Design review of a nanobody against CynR

The starting design is a 117-residue nanobody (VHH) that sits against a helix-and-loop surface of the HTH-type transcriptional regulator CynR from Silicimonas sp. All structures and binding effects here are computed, and none is measured.

The target sequence, possibly a single domain of the protein, is MNPLTMKHLRYFEALARLGHFGRAAEDCAITQPALSMQIRELEEIVGAPLVERAARQIRLTALGEDFAARARDPARGRRAG

The starting nanobody, numbered sequentially rather than by an antibody scheme, is EVQLVESGGGLVQPGGSLRLSCVGSGRDIGDYYMGWYRQAPGQEPEFLARILGPDLSLYADSVKGRFTISRDLAKSTVYLQMDYLKPEDTAVYYCNAIGRGRSGTAWGQGTQVTVSS

Here is the predicted structure of the unmutated complex.
């Protein structure tokens, strides 16, 4: 399992902001399958779902919403070395 | 592989508090993303909390504001402080470790928490 990276945070933040895998992938300059794989990896690291994929429209889980807020505010959610 | 042993469970009245401990051995718990889950009989395991970094911890909505995950790396221990306990918090609580850059997941044996009058 790959460790948590800034790439995971950046990609998830884009997905949360844009609400659409295709638009988020375009914003991040990667393919939609690559974005989906990175989000899946992030969910394995967290140990719980962050995205509800059952509906036509992408929705975050409650945990996903909390994680997105923390990824959006690095001064509050992280200490950079 | 890391071995995890939980302790601190017990019987507590509604509104009470407990602190669970999870001692890791065999490997440095700093190489893992440490977390807590719980499972009531006949239900799927429920995610509670995960430490992802020094100032990054996530909590399930059901426990946010009442439970706090923390760790002491020198003692090889992860904690779950549980406040304002409710009967619905009754479950077996499991410590969990997810490897950082390593494959594999480890689980403790679980510790029972019962919240009852």
């Amino acid at each position: 399992m790959n460790p948590l990276t800034m790439k995971h945070l950046r990609y998830f933040e884009a997905l949360a902001r844009l609400g659409h895998f295709g638009r988020a992938a375009e914003d991040c300059a990667i393919t939609q399958p690559a974005l989906s794989m990175q989000i899946r990896e992030l969910e394995e690291i967290v140990g719980a779902p962050l995205v509800e994929r059952a509906a036509r429209q992408i929705r975050l889980t409650a945990l996903g919403e909390d994680f997105a807020a923390r990824a959006r505010d690095p001064a509050r959610g992280r200490r950079a070395g | 592989e890391v071995q995890l042993v939980e302790s601190g469970g017990g019987l507590v009245q509604p509104g009470g508090s407990l602190r669970l401990s999870c001692v890791g051995s065999g490997r440095d718990i700093g190489d893992y993303y440490m977390g807590w889950y719980r499972q009531a009989p006949g239900q799927e395991p429920e995610f509670l909390a995960r430490i992802l970094g020094p100032d990054l911890s996530l909590y399930a909505d059901s426990v946010k504001g009442r439970f706090t995950i923390s760790r002491d790396l020198a003692k090889s221990t992860v904690y779950l402080q549980m406040d304002y306990l409710k009967p619905e918090d009754t479950a077996v609580y499991y410590c969990n470790a997810i490897g950082r850059g390593r494959s594999g997941t480890a689980w403790g044996q679980g510790t029972q928490v019962t919240v009852s009058s």

The binder's CDR2 leucines, L52, L56 and L58, cover target L4, V46, L63, F67 and R70. Binder Y33, Y37 and R50 hydrogen-bond to the backbone of target L4, G47 and V46, respectively. In the framework, F47 rests on target A48 and L63, D61 meets target A62, and K64 forms a salt bridge with target D66. CDR3 reaches target M1. This design is the first baseline, and a variant replaces the baseline only by outperforming it.

The first variant combines Y33→V and L56→E. Y33 bonds to the backbone of target L4 and leans on I45, while L56 lies against target R70. The predicted effect is strongly unfavorable for binding. The variant has no reliable placement on the target. Valine cannot make the tyrosine's hydrogen bond, and glutamate adds charge beside a hydrophobic patch, so either could be responsible.

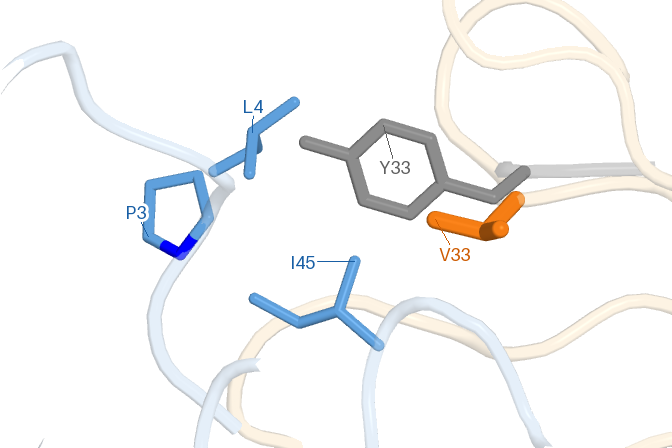
Y33→V overlaid on the baseline pose near target P3, L4 and I45, with the old side chain gray, the new one orange and target residues blue. The close-ups each come from a single predicted structure, whose polar contacts are dashed; a bond that most other predictions lack is treated as absent in the text.

G101→Y changes a CDR3 glycine whose backbone bonds to that of target M1. With it in place, the binder appears in the model to roughly match the baseline, which stays. The hydrogen bond goes and the tyrosine only grazes M1, suggesting that this bond matters little.

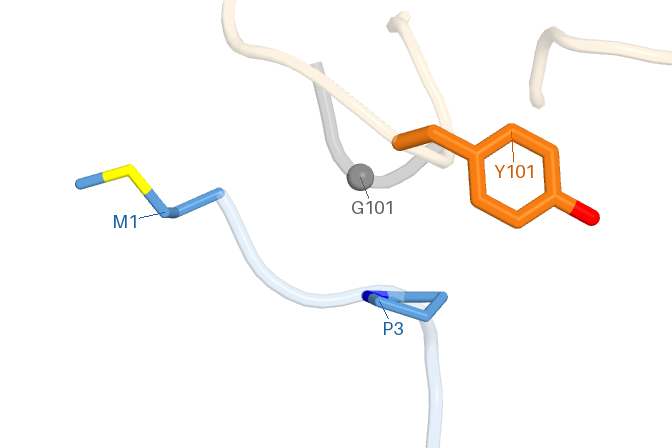
G101→Y beside target M1 and P3.

S103→P alters a CDR3 residue with no lasting target contact. The baseline is predicted to be about matched as a binder, and again it stays. Proline brushes target M1, and binder R102 gains a backbone hydrogen bond to it, with no evident benefit.

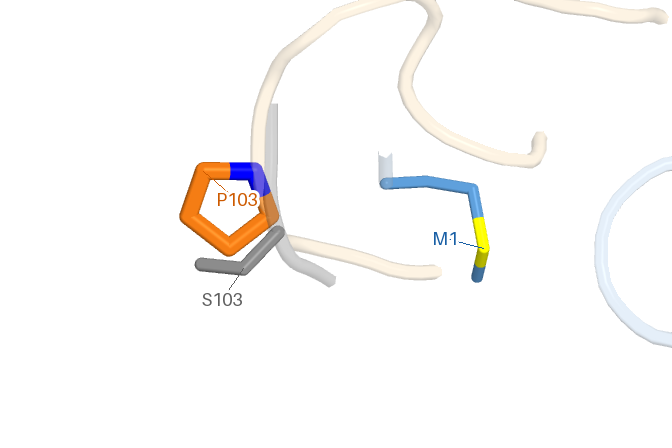
S103→P beside target M1.

L52→Q, L56→F and I98→L come together. L52 sits among target L4, V46 and F67, L56 meets target R70, and I98 meets target M1. The target is expected to find this variant a far looser partner. No dependable pose emerges. Putting a polar amide among hydrophobic side chains makes Q52 a plausible cause, though it is not isolated.

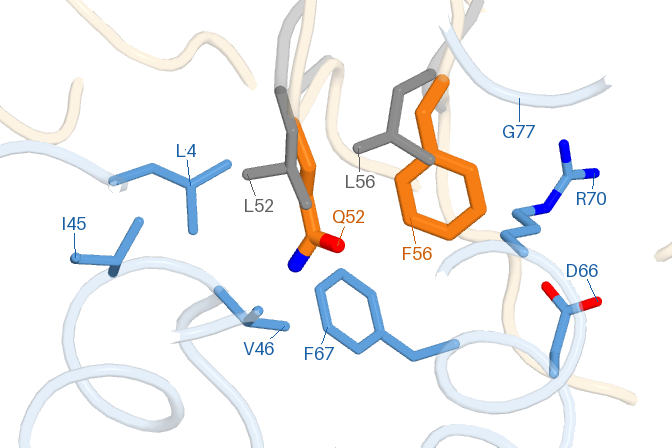
L52→Q and L56→F overlaid on the baseline pose near target L4, V46, F67 and R70.

I98→K is combined with G101→Y and S103→P, in the stretch where I98 and G101 contact target M1. The predicted call is enhanced binding, and all three mutations enter the baseline. K98 bonds to the backbone of target E44 and lies against G47, Y101 rests on target P3, and P103 skims M1. The latter two mutations were neutral singly, which points to the lysine, well suited to an acidic neighbor, although the three may cooperate.

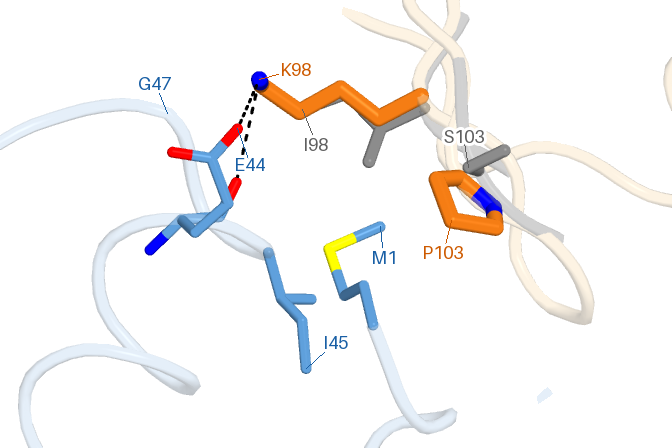
I98→K and S103→P with target M1, E44, I45 and G47.

Another variant carries Y33→A, Y59→W and R100→L. Y33 holds target L4 and I45, whereas Y59 only skirts target L63 and D66, and R100 the target's chain ends. The computed effect on binding is strongly unfavorable. The model cannot place this binder with confidence. Losing Y33 is the likeliest explanation, since it has the most substantial contacts of the three.

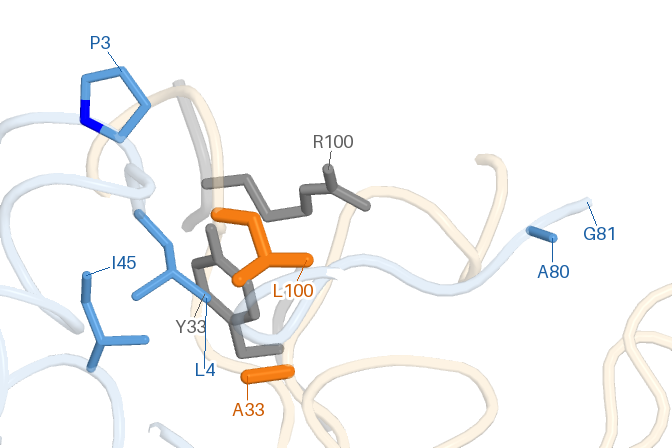
R100→L and Y33→A near target P3, L4, I45, A80 and G81.

G99→P replaces a CDR3 glycine in faint contact with target M1. With proline in place, the binder is predicted to outbind the baseline, and the mutation is kept. Contact with M1 remains faint, so the contacts do not explain the gain. Proline restricts the backbone and may hold the loop in a useful shape next to K98.

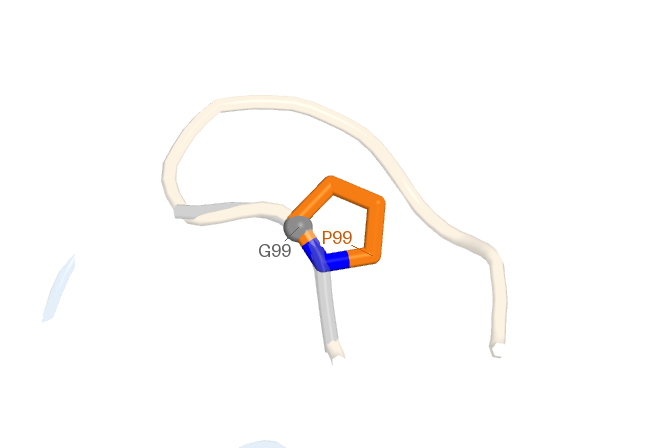
G99→P, with no target residue close enough to be drawn.

R50→K, Y101→F and R102→G are made together. R50 touches target V46 and bonds to its backbone, Y101 rests on target P3, and R102 grazes target M1. The baseline is predicted to remain much the better binder. K50 bonds to the backbone of target I45 and V46, F101 keeps P3, and G102 bonds to the M1 backbone. However, binder K98 loses its bond to target E44, while binder Y33 and F47 lose side-chain contact with target L4 and V46. The interface seems to shift despite these local matches, and no single mutation can be blamed.

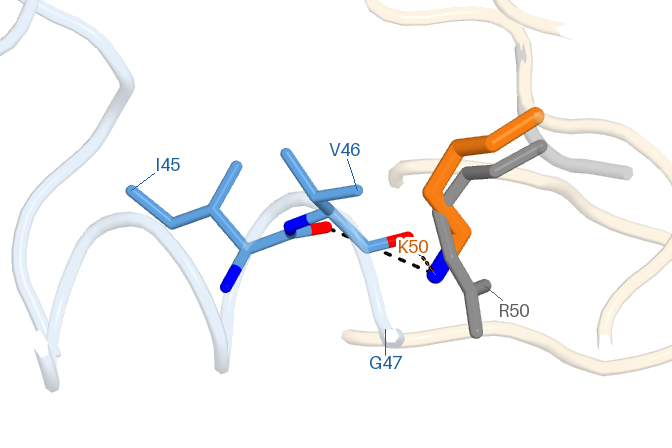
R50→K beside target I45, V46 and G47.

L52→F enlarges the leucine lying between target V46 and F67. The target is predicted to find this a much looser partner. The ring touches target L4, I45 and V46 but leaves F67. Binder S57 gains a bond to target R70, yet Y33 and K98 lose close packing with target L4 and E44. The site probably needs leucine's size and shape as well as its hydrophobicity.

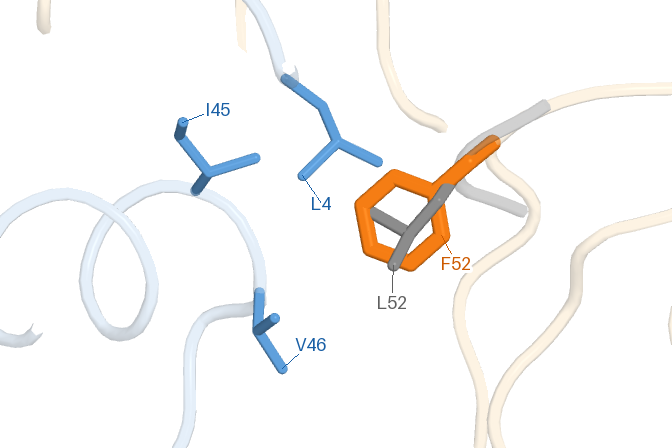
L52→F with target L4, I45 and V46, the earlier binder overlaid on the variant's pose.

R50→Y is joined by R100→V and P103→M. R50 engages the backbone and side chain of target V46, while the other two lightly touch the target's N-terminus. The predicted call is sharply reduced binding. No credible pose results. A rigid tyrosine may be unable to reproduce arginine's hold on the backbone, although the CDR3 mutations could contribute.

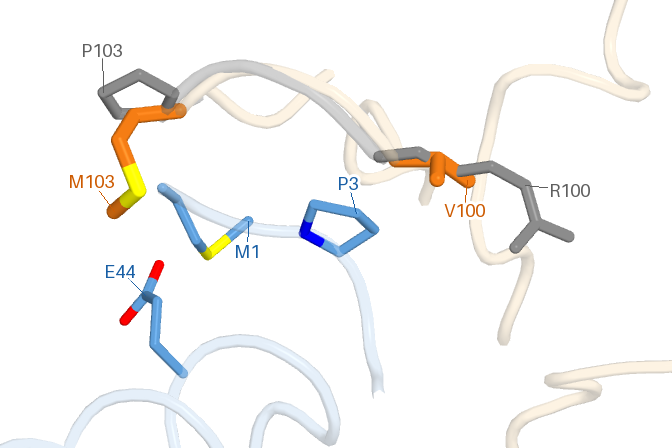
R100→V and P103→M overlaid on the baseline pose near target M1, P3 and E44.

L56→F is paired with R100→K. L56 contacts target R70, and R100 skims target M1, N2 and P3. The computed effect is favorable for binding, and this pair joins the baseline. F56 spreads across target L4, F67, R70 and A80, and binder L58 gains contact with target D66. K100 stays peripheral. The ring's broader coverage is the likely benefit, though the mutations are not separated. This also suggests that F56 was not the main problem when it accompanied Q52 and L98.

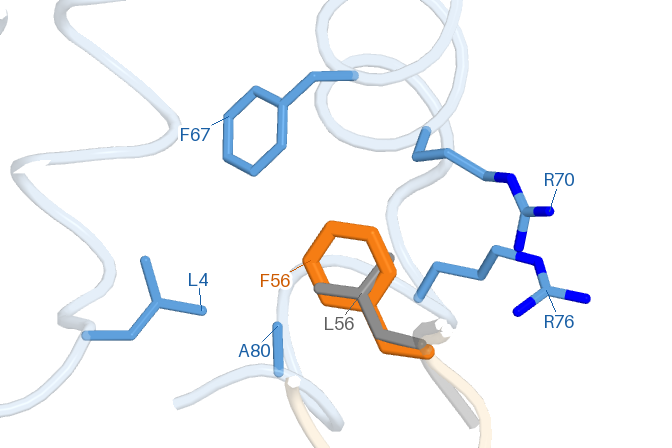
L56→F with target L4, F67, R70, R76 and A80.

Y33→G and Y101→R replace two tyrosines, the first engaging target L4 and I45 and the second target P3. With both in place, the modelled binder falls far short of the baseline. G33 makes no stable contact, R101 only brushes target M1, and binder K98 loses its bond to target E44. Valine, alanine and glycine at 33 all appear in much weaker predicted binders, which implicates the missing tyrosine, though always alongside other mutations.

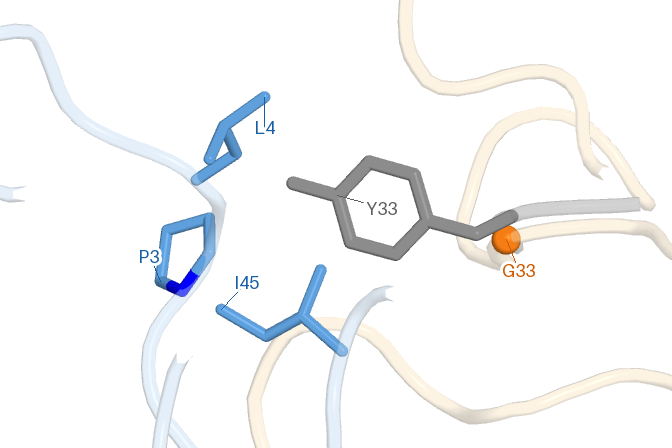
Y33→G near target P3, L4 and I45.

L58→V shortens a side chain that touches target V46, L63, D66 and F67. The baseline is expected to remain the better binder. Valine keeps L63 and F67 but no longer reaches V46 or D66, and binder K64 comes near the like-charged target R70. Leucine's extra length seems necessary to span the patch.

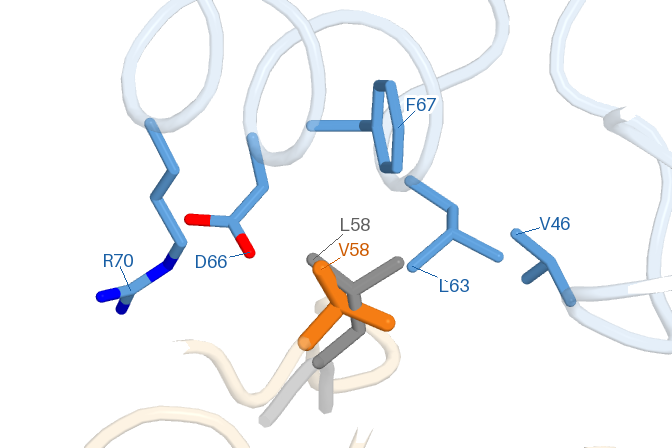
L58→V among target V46, L63, D66, F67 and R70.

D55→A and L58→Q alter two CDR2 residues, D55 lying against target R79 and L58 covering the patch around target V46 and F67. The target is expected to find this a far looser partner. The binder's position becomes uncertain. Burying a polar glutamine there is probably costly, and removing an acid near target arginines may add to the cost.

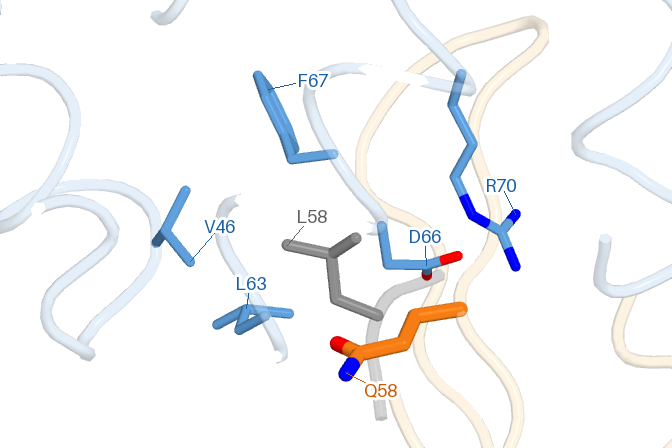
L58→Q among target V46, L63, D66, F67 and R70.

G53→M comes with Y59→V. G53 has no persistent target contact, and Y59 lies at the fringe of target L63 and D66. The predicted call is enhanced binding, so both are carried forward. M53 reaches target L4 and R70, and binder D55 forms a salt bridge with R70, while V59 stays marginal. Binder F56 gives up target L4, and L58 gives up L63. Methionine plausibly fills space that glycine leaves empty, although a contribution from V59 cannot be excluded.

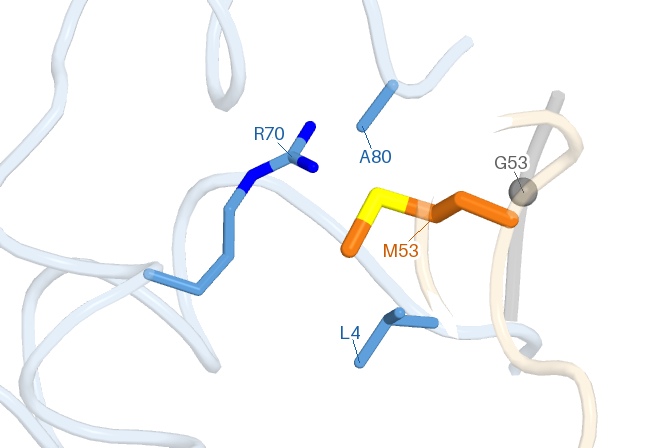
G53→M with target L4, R70 and A80.

M53→G and F56→L restore two starting residues, where M53 touches target L4 and R70, and F56 touches target F67 and R70. The predicted effect is unfavorable for binding. G53 loses contact, L56 keeps only R70, and the salt bridge from binder D55 disappears. Since V59 and K100 remain, this supports a joint contribution from the larger side chains at 53 and 56.

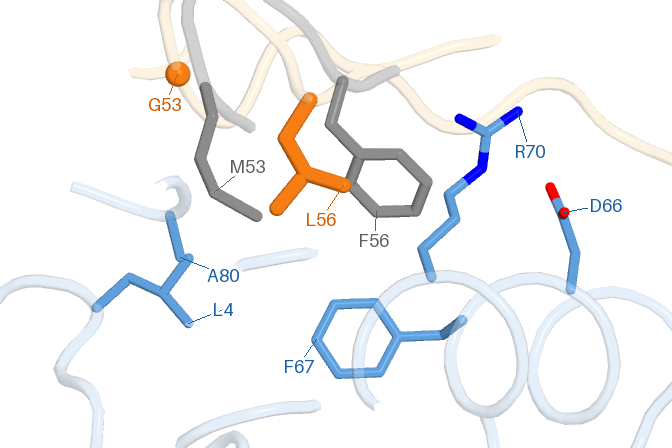
F56→L and M53→G near target L4, D66, F67, R70 and A80.

L58→V is tried on the current baseline, where L58 contacts target V46, D66 and F67. With valine in place, the binder is predicted to underperform the baseline by a wide margin. V58 again touches only target L63 and F67. Binder S57 gains a bond to target R70, but D55 loses its salt bridge there. The larger penalty this time suggests that leucine also helps position the remodelled CDR2.

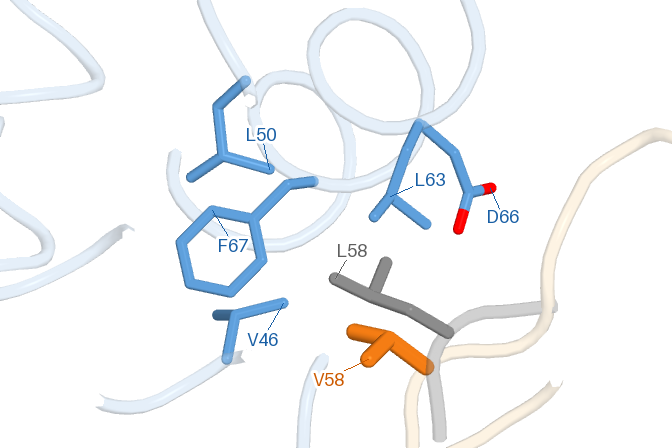
L58→V among target V46, L50, L63, D66 and F67.

R50→W is paired with P103→R. R50 now bonds to the backbone of both target I45 and V46, while P103 grazes target M1. The baseline is computed to be by far the better binder. The variant finds no well-defined pose. Tryptophan's bulk and limited hydrogen bonding probably suit this backbone site poorly, though R103 is not tested alone.

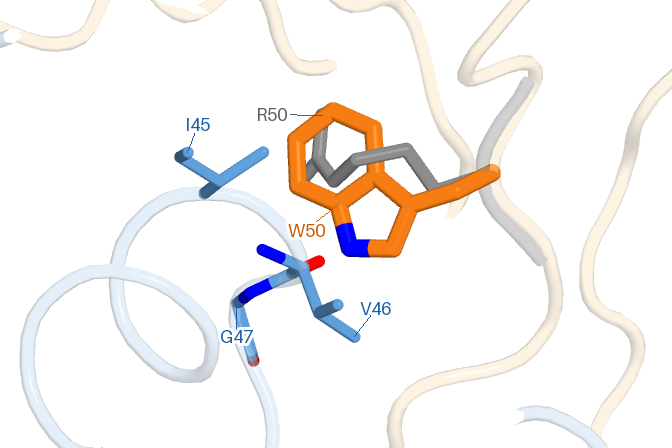
R50→W overlaid on the baseline pose near target I45, V46 and G47.

R50→S and F56→Y change the arginine holding target I45 and V46 and the ring against target F67 and R70. The target is predicted to find this a much looser partner. S50 retains only the V46 backbone bond. Y56 keeps F67 and R70 and adds target G77, but binder D55 loses its salt bridge. Either mutation may matter, yet every variant lacking R50 fares badly, suggesting that arginine's combination of reach and hydrogen-bond donors is hard to replace.

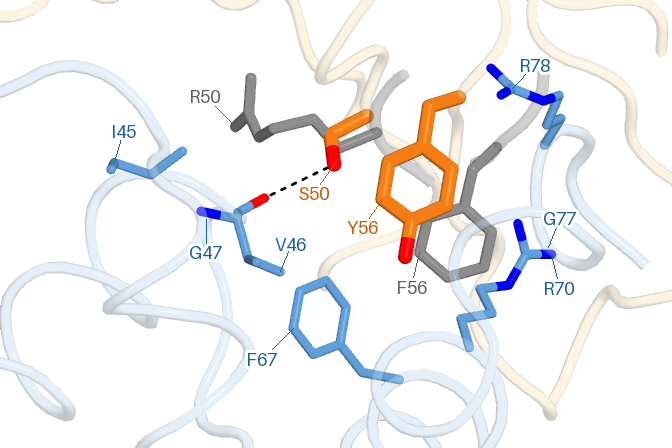
F56→Y and R50→S near target I45, V46, G47, F67 and R70.

The best design overall carries G53→M, L56→F, Y59→V, I98→K, G99→P, R100→K, G101→Y and S103→P. It has a confidently modelled interface and is predicted to bind far better than the start.

Its sequence is EVQLVESGGGLVQPGGSLRLSCVGSGRDIGDYYMGWYRQAPGQEPEFLARILMPDFSLVADSVKGRFTISRDLAKSTVYLQMDYLKPEDTAVYYCNAKPKYRPGTAWGQGTQVTVSS

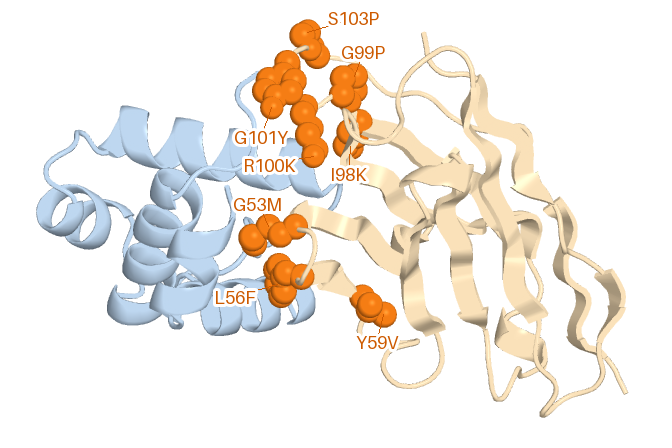
The final complex, with the target pale blue, the binder pale orange and side chains that differ from the start shown as orange spheres.

For this target, the predictions favor hydrophobic coverage of target L4, V46 and F67, bordered by hydrogen bonds and salt bridges. That means leucines at binder 52 and 58, with methionine at 53 and phenylalanine at 56 extending the coverage to target R70. They favor keeping binder Y33 for the backbone of target L4 and R50 for that of I45 and V46. Binder Y37, F47, D61 and K64 also hold their contacts, but are never varied.

Around the edge, the predictions favor complementary charges, with binder D55 against target R70 and K98 against target E44, where the final model shows a salt bridge. Proline at binder 99 helps, perhaps by shaping CDR3, whereas contact with target M1 appears to offer little. They argue against a ring at binder 52, a shorter side chain at 58 and, on the less direct evidence of combined mutations, polar residues at either position or any of the tested replacements for Y33 and R50.